# Mutating a nanobody against a MoaD/ThiS family protein

The target is a MoaD/ThiS family protein from Belliella.

Target sequence: MKLIVKVFGRISEEIGESEFMIERSDNIASLKGEINAVYPQLKDLKFAIAVNKKLSTDSDKIPEGAEIALLPPFSGG

Starting nanobody, numbered sequentially along the chain: QVQLVESGGGLVQAGGSLRLSCAASGSISSTYVMGWYRQAPGKQRDFLAVIAPDGSTAYADSVKGRFTISRDNAKNTAYLQMNSLKVEDTAVYYCAAFNLDYPGEEYWGQGTQVTVSS

This is the structural model for those sequences.
Amino acid sequence: MKLIVKVFGRISEEIGESEFMIERSDNIASLKGEINAVYPQLKDLKFAIAVNKKLSTDSDKIPEGAEIALLPPFSGG
Amino acid sequence: QVQLVESGGGLVQAGGSLRLSCAASGSISSTYVMGWYRQAPGKQRDFLAVIAPDGSTAYADSVKGRFTISRDNAKNTAYLQMNSLKVEDTAVYYCAAFNLDYPGEEYWGQGTQVTVSS
């Protein structure tokens, strides 16, 4: 099942999109891996991820139908 | 339409503390993440901390343990408490607001200078 990922700031500039679709992963760590596979230009950026408007950690689970947002990263990556 | 105004910057000795404030004009809804970023001379703007409407936070590794972000939703204000300041923390500090419901709806303040002297 795919989720919509909304992106902001530098991330939007890097991928040329304000949102994209991705396969739902079980947790944030797995989702980061999937994002880095689709958009290799993001792999060196550390960005914060919100799930349903709450900041997340790597072990957090991703509910079905979740809203995902990537917030602008620590630059210099 | 949201305008962000930073305050609380200034000159401080290394090891000291400052508290930055970011006042938002207009209504900041429960859909906004507030954040703090900084830009040193000749460098790109760097992420420091973000805080979601529910109070959850995320920090850059470089400032964990020294900086604390908080928000007062009733006052439409975010804060950055900076402790144990180092000369390398010298930068212009920017507040940001990101509307999680509308990609591309983001706002940035004009910045406040923080200078840490040895």

All structures and binding effects described here are computed predictions, not laboratory measurements.

## Round 1

D54->E in CDR2, together with Y102->N and G104->H in CDR3, is predicted to boost binding. Position 54 rests against target K54 with either acid, while 102 and 104 only graze the target before and after. The neighboring binder P103 gains contact with target F8, possibly through a shift of the loop. All three mutations enter the baseline, the best design so far.

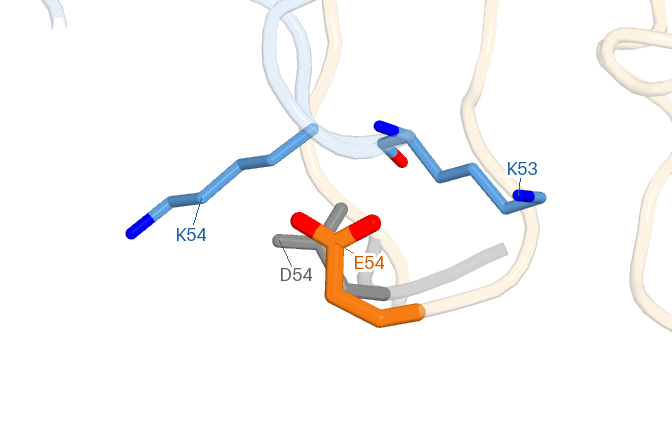
D54->E beside target K53 and K54, with the old side chain gray, the new one orange and target residues blue. The close-ups each come from a single predicted structure, whose polar contacts are dashed; some don't hold up in repeat predictions, and the text doesn't count them.

## Round 2

The CDR3 mutations F98->L, N99->K and L100->I are expected to hurt badly. No reliable binding arrangement emerges. In the baseline, which stays, F98 covers target F8, L71 and P72, and L100 meets target F8 and K53. Disturbing this mostly hydrophobic fit is a plausible cause.

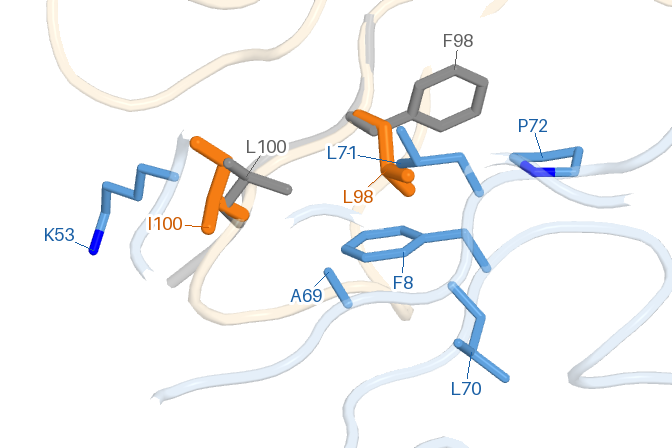
F98->L and L100->I, overlaid on the earlier design's pose, near target F8, K53, L71 and P72.

## Round 3

Reverting one CDR2 residue, E54->D, leaves predicted binding about the same. Either acid lies against target K54, which suggests that the first round's gain came from position 102, 104 or both. The baseline keeps E54.

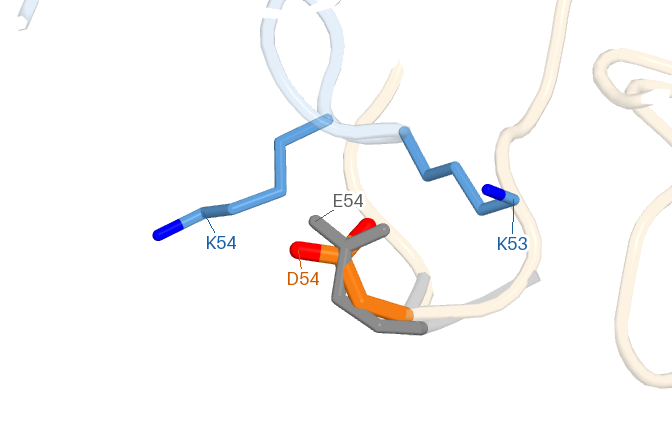
E54->D next to target K53 and K54.

## Round 4

A52->W in CDR2 is predicted to destabilize the complex severely and is discarded. The alanine sits against target L55, whereas the tryptophan variant cannot be placed with confidence. There is probably too little room for its bulky rings.

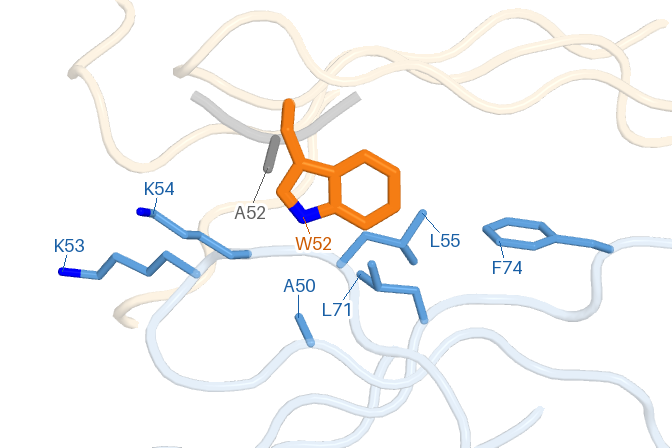
A52->W among target K53, K54, L55 and L71.

## Round 5

Pairing A52->E in CDR2 with P103->W in CDR3 is predicted to diminish binding sharply. Again no dependable complex results, and the baseline stands. Glutamate may force a charge against target L55, or tryptophan may crowd the proline's place on target K6, F8 and S18.

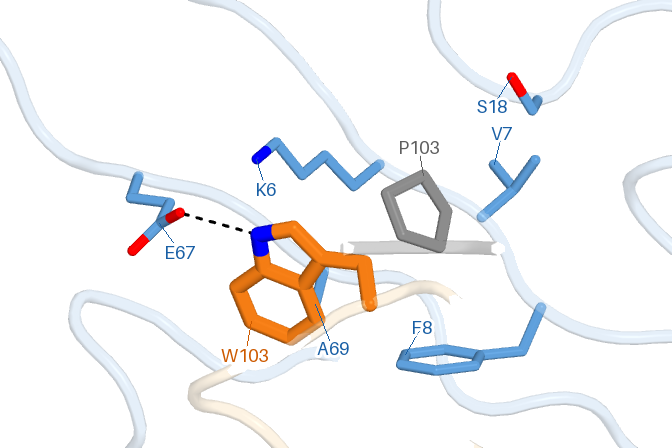
P103->W near target K6, F8 and S18.

## Round 6

P53->Y in CDR2 and P103->S in CDR3 are expected to help. The serine keeps the proline's contacts and adds hydrogen bonds to the backbone and side chain of target S18, although binder D101 loses its backbone bond to target K6. The tyrosine makes no lasting contact, but replacing a proline could alter its loop, so neither mutation earns sole credit. Both join the baseline.

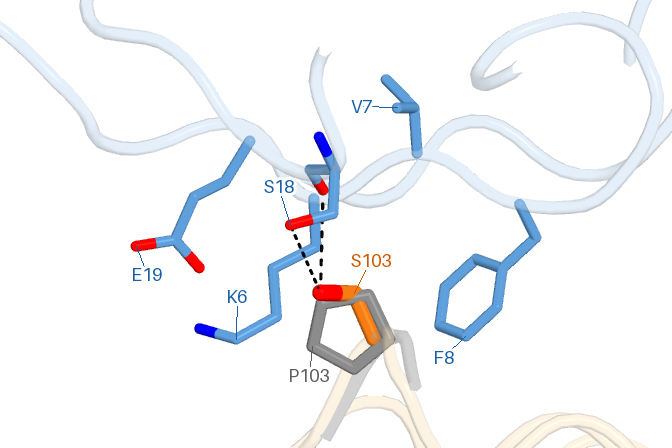
P103->S alongside target K6, F8 and S18.

## Round 7

With T31->W, A52->R and S103->V, one mutation in each CDR, binding is predicted to diminish greatly. The baseline's T31 leans on target K53, A52 skims target L55, and S103 bonds to target S18. The variant gives no trustworthy structure to compare and is dropped, though a large residue at 52 is again a suspect.

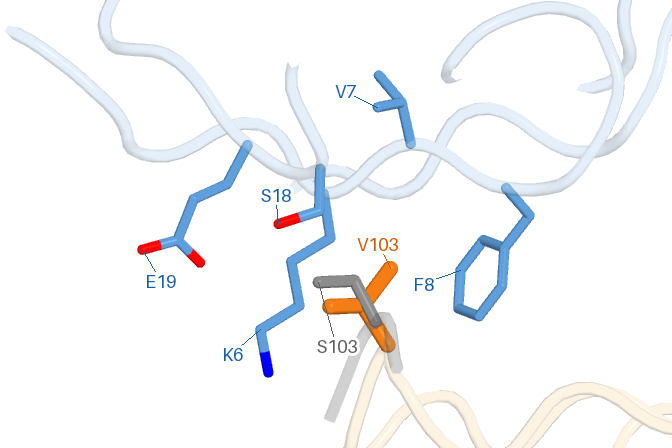
S103->V with target K6, F8 and S18.

## Round 8

S56->K in CDR2 is predicted to destabilize the complex markedly. Lysine retains the hydrogen bond to the backbone of target L55 and adds a salt bridge to target D60. However, binder E54 and A58 lose their packing on target K54 and L55, respectively. The close fit apparently matters more than the new charge pair, and serine stays.

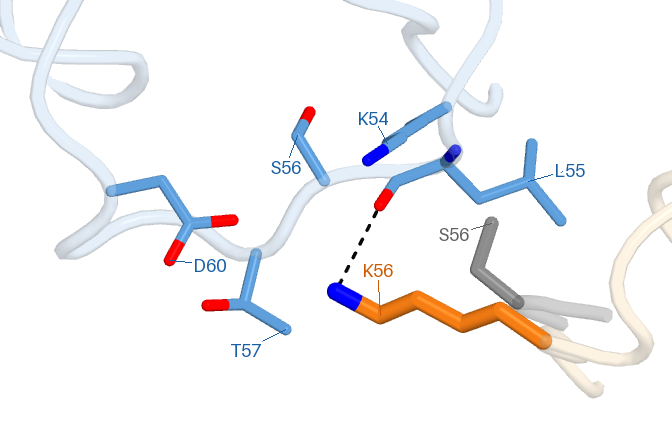
S56->K near target K54, L55 and D60.

## Round 9

Combining T31->N (CDR1), A58->L (CDR2) and L100->S (CDR3) is expected to hurt substantially. Position 31 still meets target K53, but 58 moves from target L55 to target A48, and the small, polar S100 only brushes target F8 and K53. Binder V50 also leaves target L71. Lost hydrophobic packing is the likely cost, and nothing is kept.

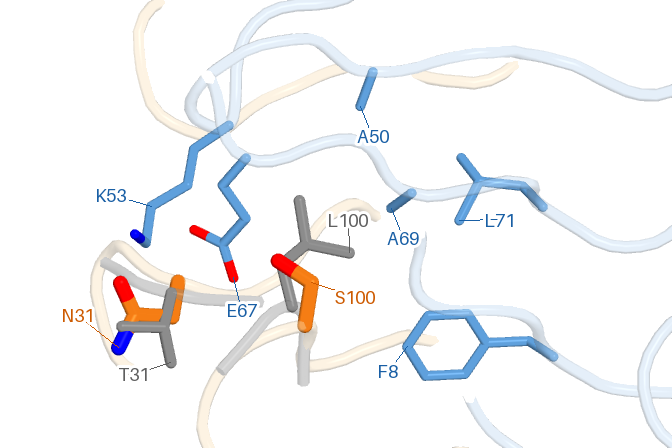
L100->S and T31->N around target F8, K53 and A69.

## Round 10

In CDR3, F98->I and E106->D are predicted to diminish binding steeply. Isoleucine misses target L71, which the phenyl ring reached. Aspartate, one carbon shorter than glutamate, loses both the contact with target F8 and the hydrogen bond to the backbone of target G9. Reach seems important at one or both positions, and the baseline holds.

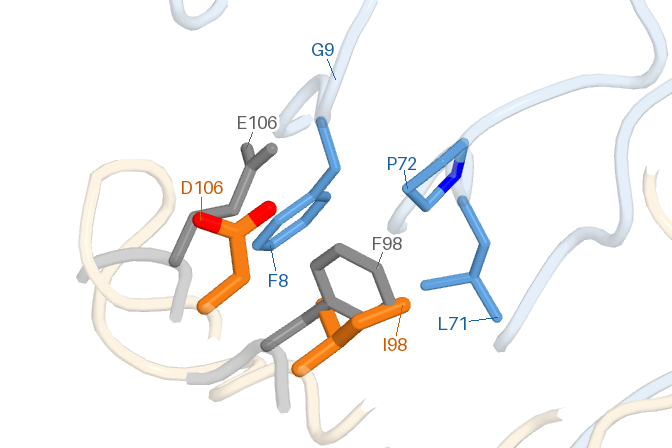
F98->I and E106->D beside target F8, G9, L71 and P72.

## Round 11

S30->L in CDR1, with F98->Y and S103->V in CDR3, is expected to hurt and is not adopted. Position 30 stays peripheral, tyrosine keeps the phenylalanine's partners, and valine packs without serine's hydrogen bonds. Elsewhere, binder Y37 and V50 lose packing on target P72 and L71. Both target residues touch position 98, so its added hydroxyl may be disruptive.

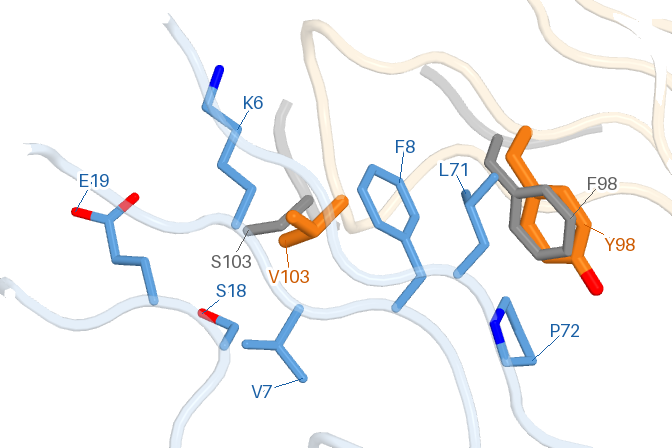
S103->V and F98->Y near target F8, S18, L71 and P72.

## Round 12

The CDR2 mutation S56->R is predicted to destabilize the complex greatly. Like lysine, arginine keeps the backbone bond to target L55 and pairs with target D60, while binder A58 comes off target L55. A long, positive side chain seems to fit poorly here, so the baseline is unchanged.

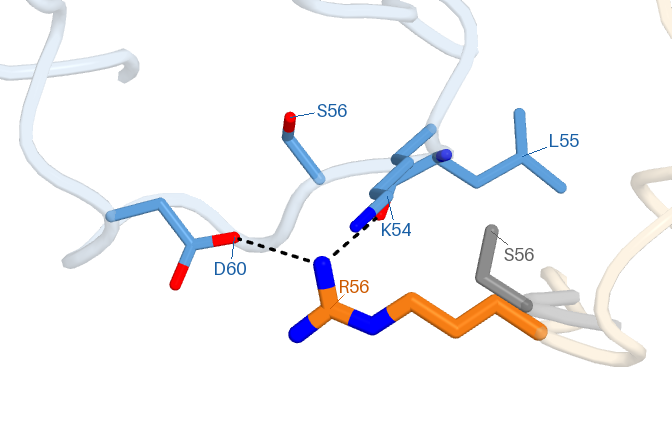
S56->R alongside target K54, L55 and D60.

## Round 13

Together, A52->I and E54->Y in CDR2 are expected to hurt severely. Isoleucine presses on target L55, but binder S56 loses its packing and hydrogen bond there, as though the added bulk wedged the loop away. The tyrosine also gives up glutamate's contact with target K54. Neither is retained.

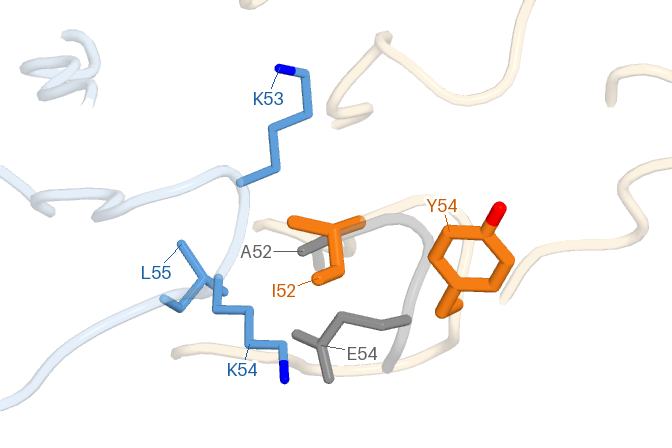
A52->I and E54->Y next to target K53, K54 and L55.

## Round 14

A52->V in CDR2, plus S103->T and E105->Q in CDR3, is predicted to diminish binding heavily. Once more, a larger residue 52 gains packing on target L55 while binder S56 loses it. Threonine lacks serine's bonds to target S18, and 105 loses only a glancing contact. The causes cannot be separated, and all three are set aside.

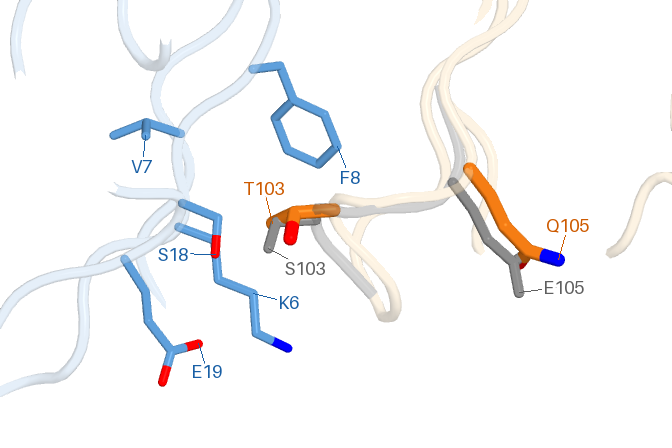
S103->T and E105->Q with target K6, F8 and S18.

## Round 15

S56->G in CDR2 and N99->S in CDR3 are predicted to destabilize the complex strongly. Position 99 remains marginal, but glycine loses the hydrogen bond to target L55, and binder V33, E54 and A58 lose their packing. A more flexible CDR2 could be responsible. The baseline remains.

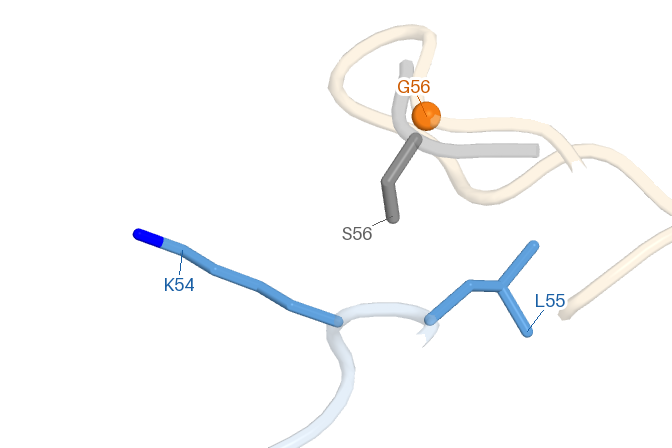
S56->G beside target K54 and L55.

## Round 16

E105->D in CDR3 is expected neither to help nor to hurt appreciably. Both acids merely skirt target F8, so their length probably matters little. E105 stays.

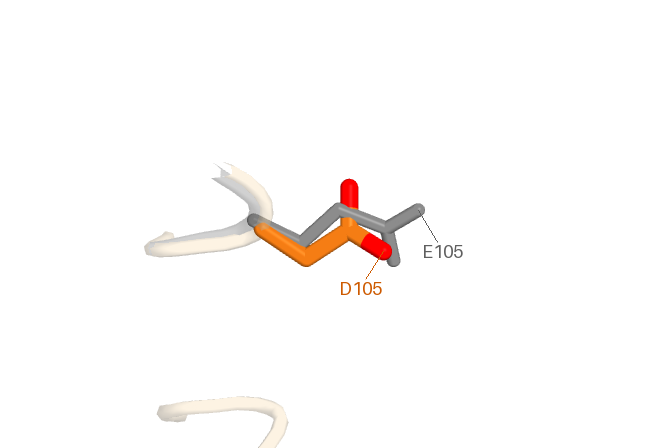
E105->D, with no target residue close enough to draw.

## Round 17

On its own, S103->V in CDR3 is predicted to stabilize the complex, and it enters the baseline. Valine gives up the hydrogen bonds to target S18 but still nestles against target K6, F8 and S18, where a nonpolar side chain may suit the aromatic ring. In the framework, binder F47 gains packing and a backbone hydrogen bond with target P73, and binder D61 forms a salt bridge with target K46. The losses in rounds 7 and 11 therefore probably arose from the accompanying mutations.

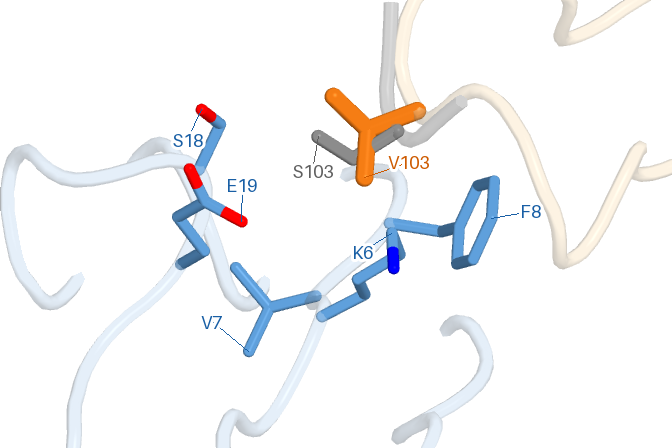
S103->V among target K6, F8 and S18.

## Round 18

S30->R in CDR1, with D101->N and V103->L in CDR3, is expected to hurt greatly and is rejected. Arginine finds no steady partner, and leucine keeps valine's contacts. Asparagine removes a like charge near target E67 but reduces the salt bridge with target K53 to a hydrogen bond. That trade may contribute, as may binder D46 losing its hold on target F74 and S75.

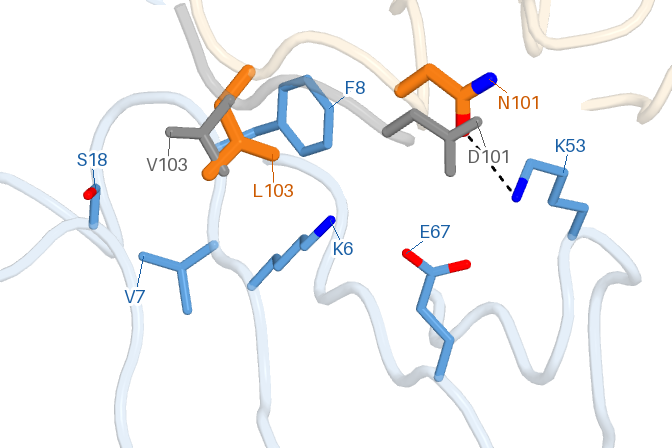
V103->L and D101->N near target K6, F8, K53 and E67.

## What this target wants from a binder

The best design, from round 17, carries P53->Y, D54->E, Y102->N, P103->V and G104->H, and is predicted to bind far better than the starting nanobody.

Its sequence: QVQLVESGGGLVQAGGSLRLSCAASGSISSTYVMGWYRQAPGKQRDFLAVIAYEGSTAYADSVKGRFTISRDNAKNTAYLQMNSLKVEDTAVYYCAAFNLDNVHEEYWGQGTQVTVSS

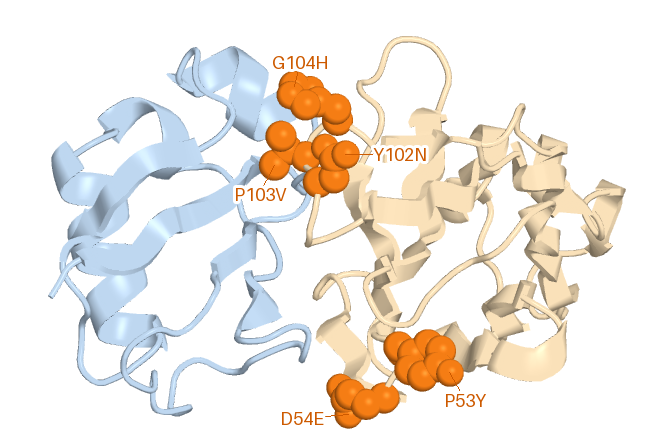
The whole final complex, with the target pale blue, the binder pale orange and side chains that differ from the start as orange spheres.

The predictions favor hydrophobic cover for target F8, L71 and P72, supplied by binder F98, L100, V33 and V50. Compact valine does best among the residues tried at 103. Around this core, binder E106 reaches the backbone of target G9 and binder D101 pairs with target K53. The framework contributes too, with Y37, D46 and F47 holding the target loop from P72 to S75.

Near target L55, the predictions favor small binder residues: alanine at 52 and 58, and a hydrogen-bonding serine at 56. Binder positions 54 and 105 accept either acid.

The clearest things to avoid are bulk at 52 and long, positive side chains at 56, even when they add a salt bridge. Replacing binder A58, F98, L100, D101 or E106 also looks unfavorable, although each was changed only alongside other mutations.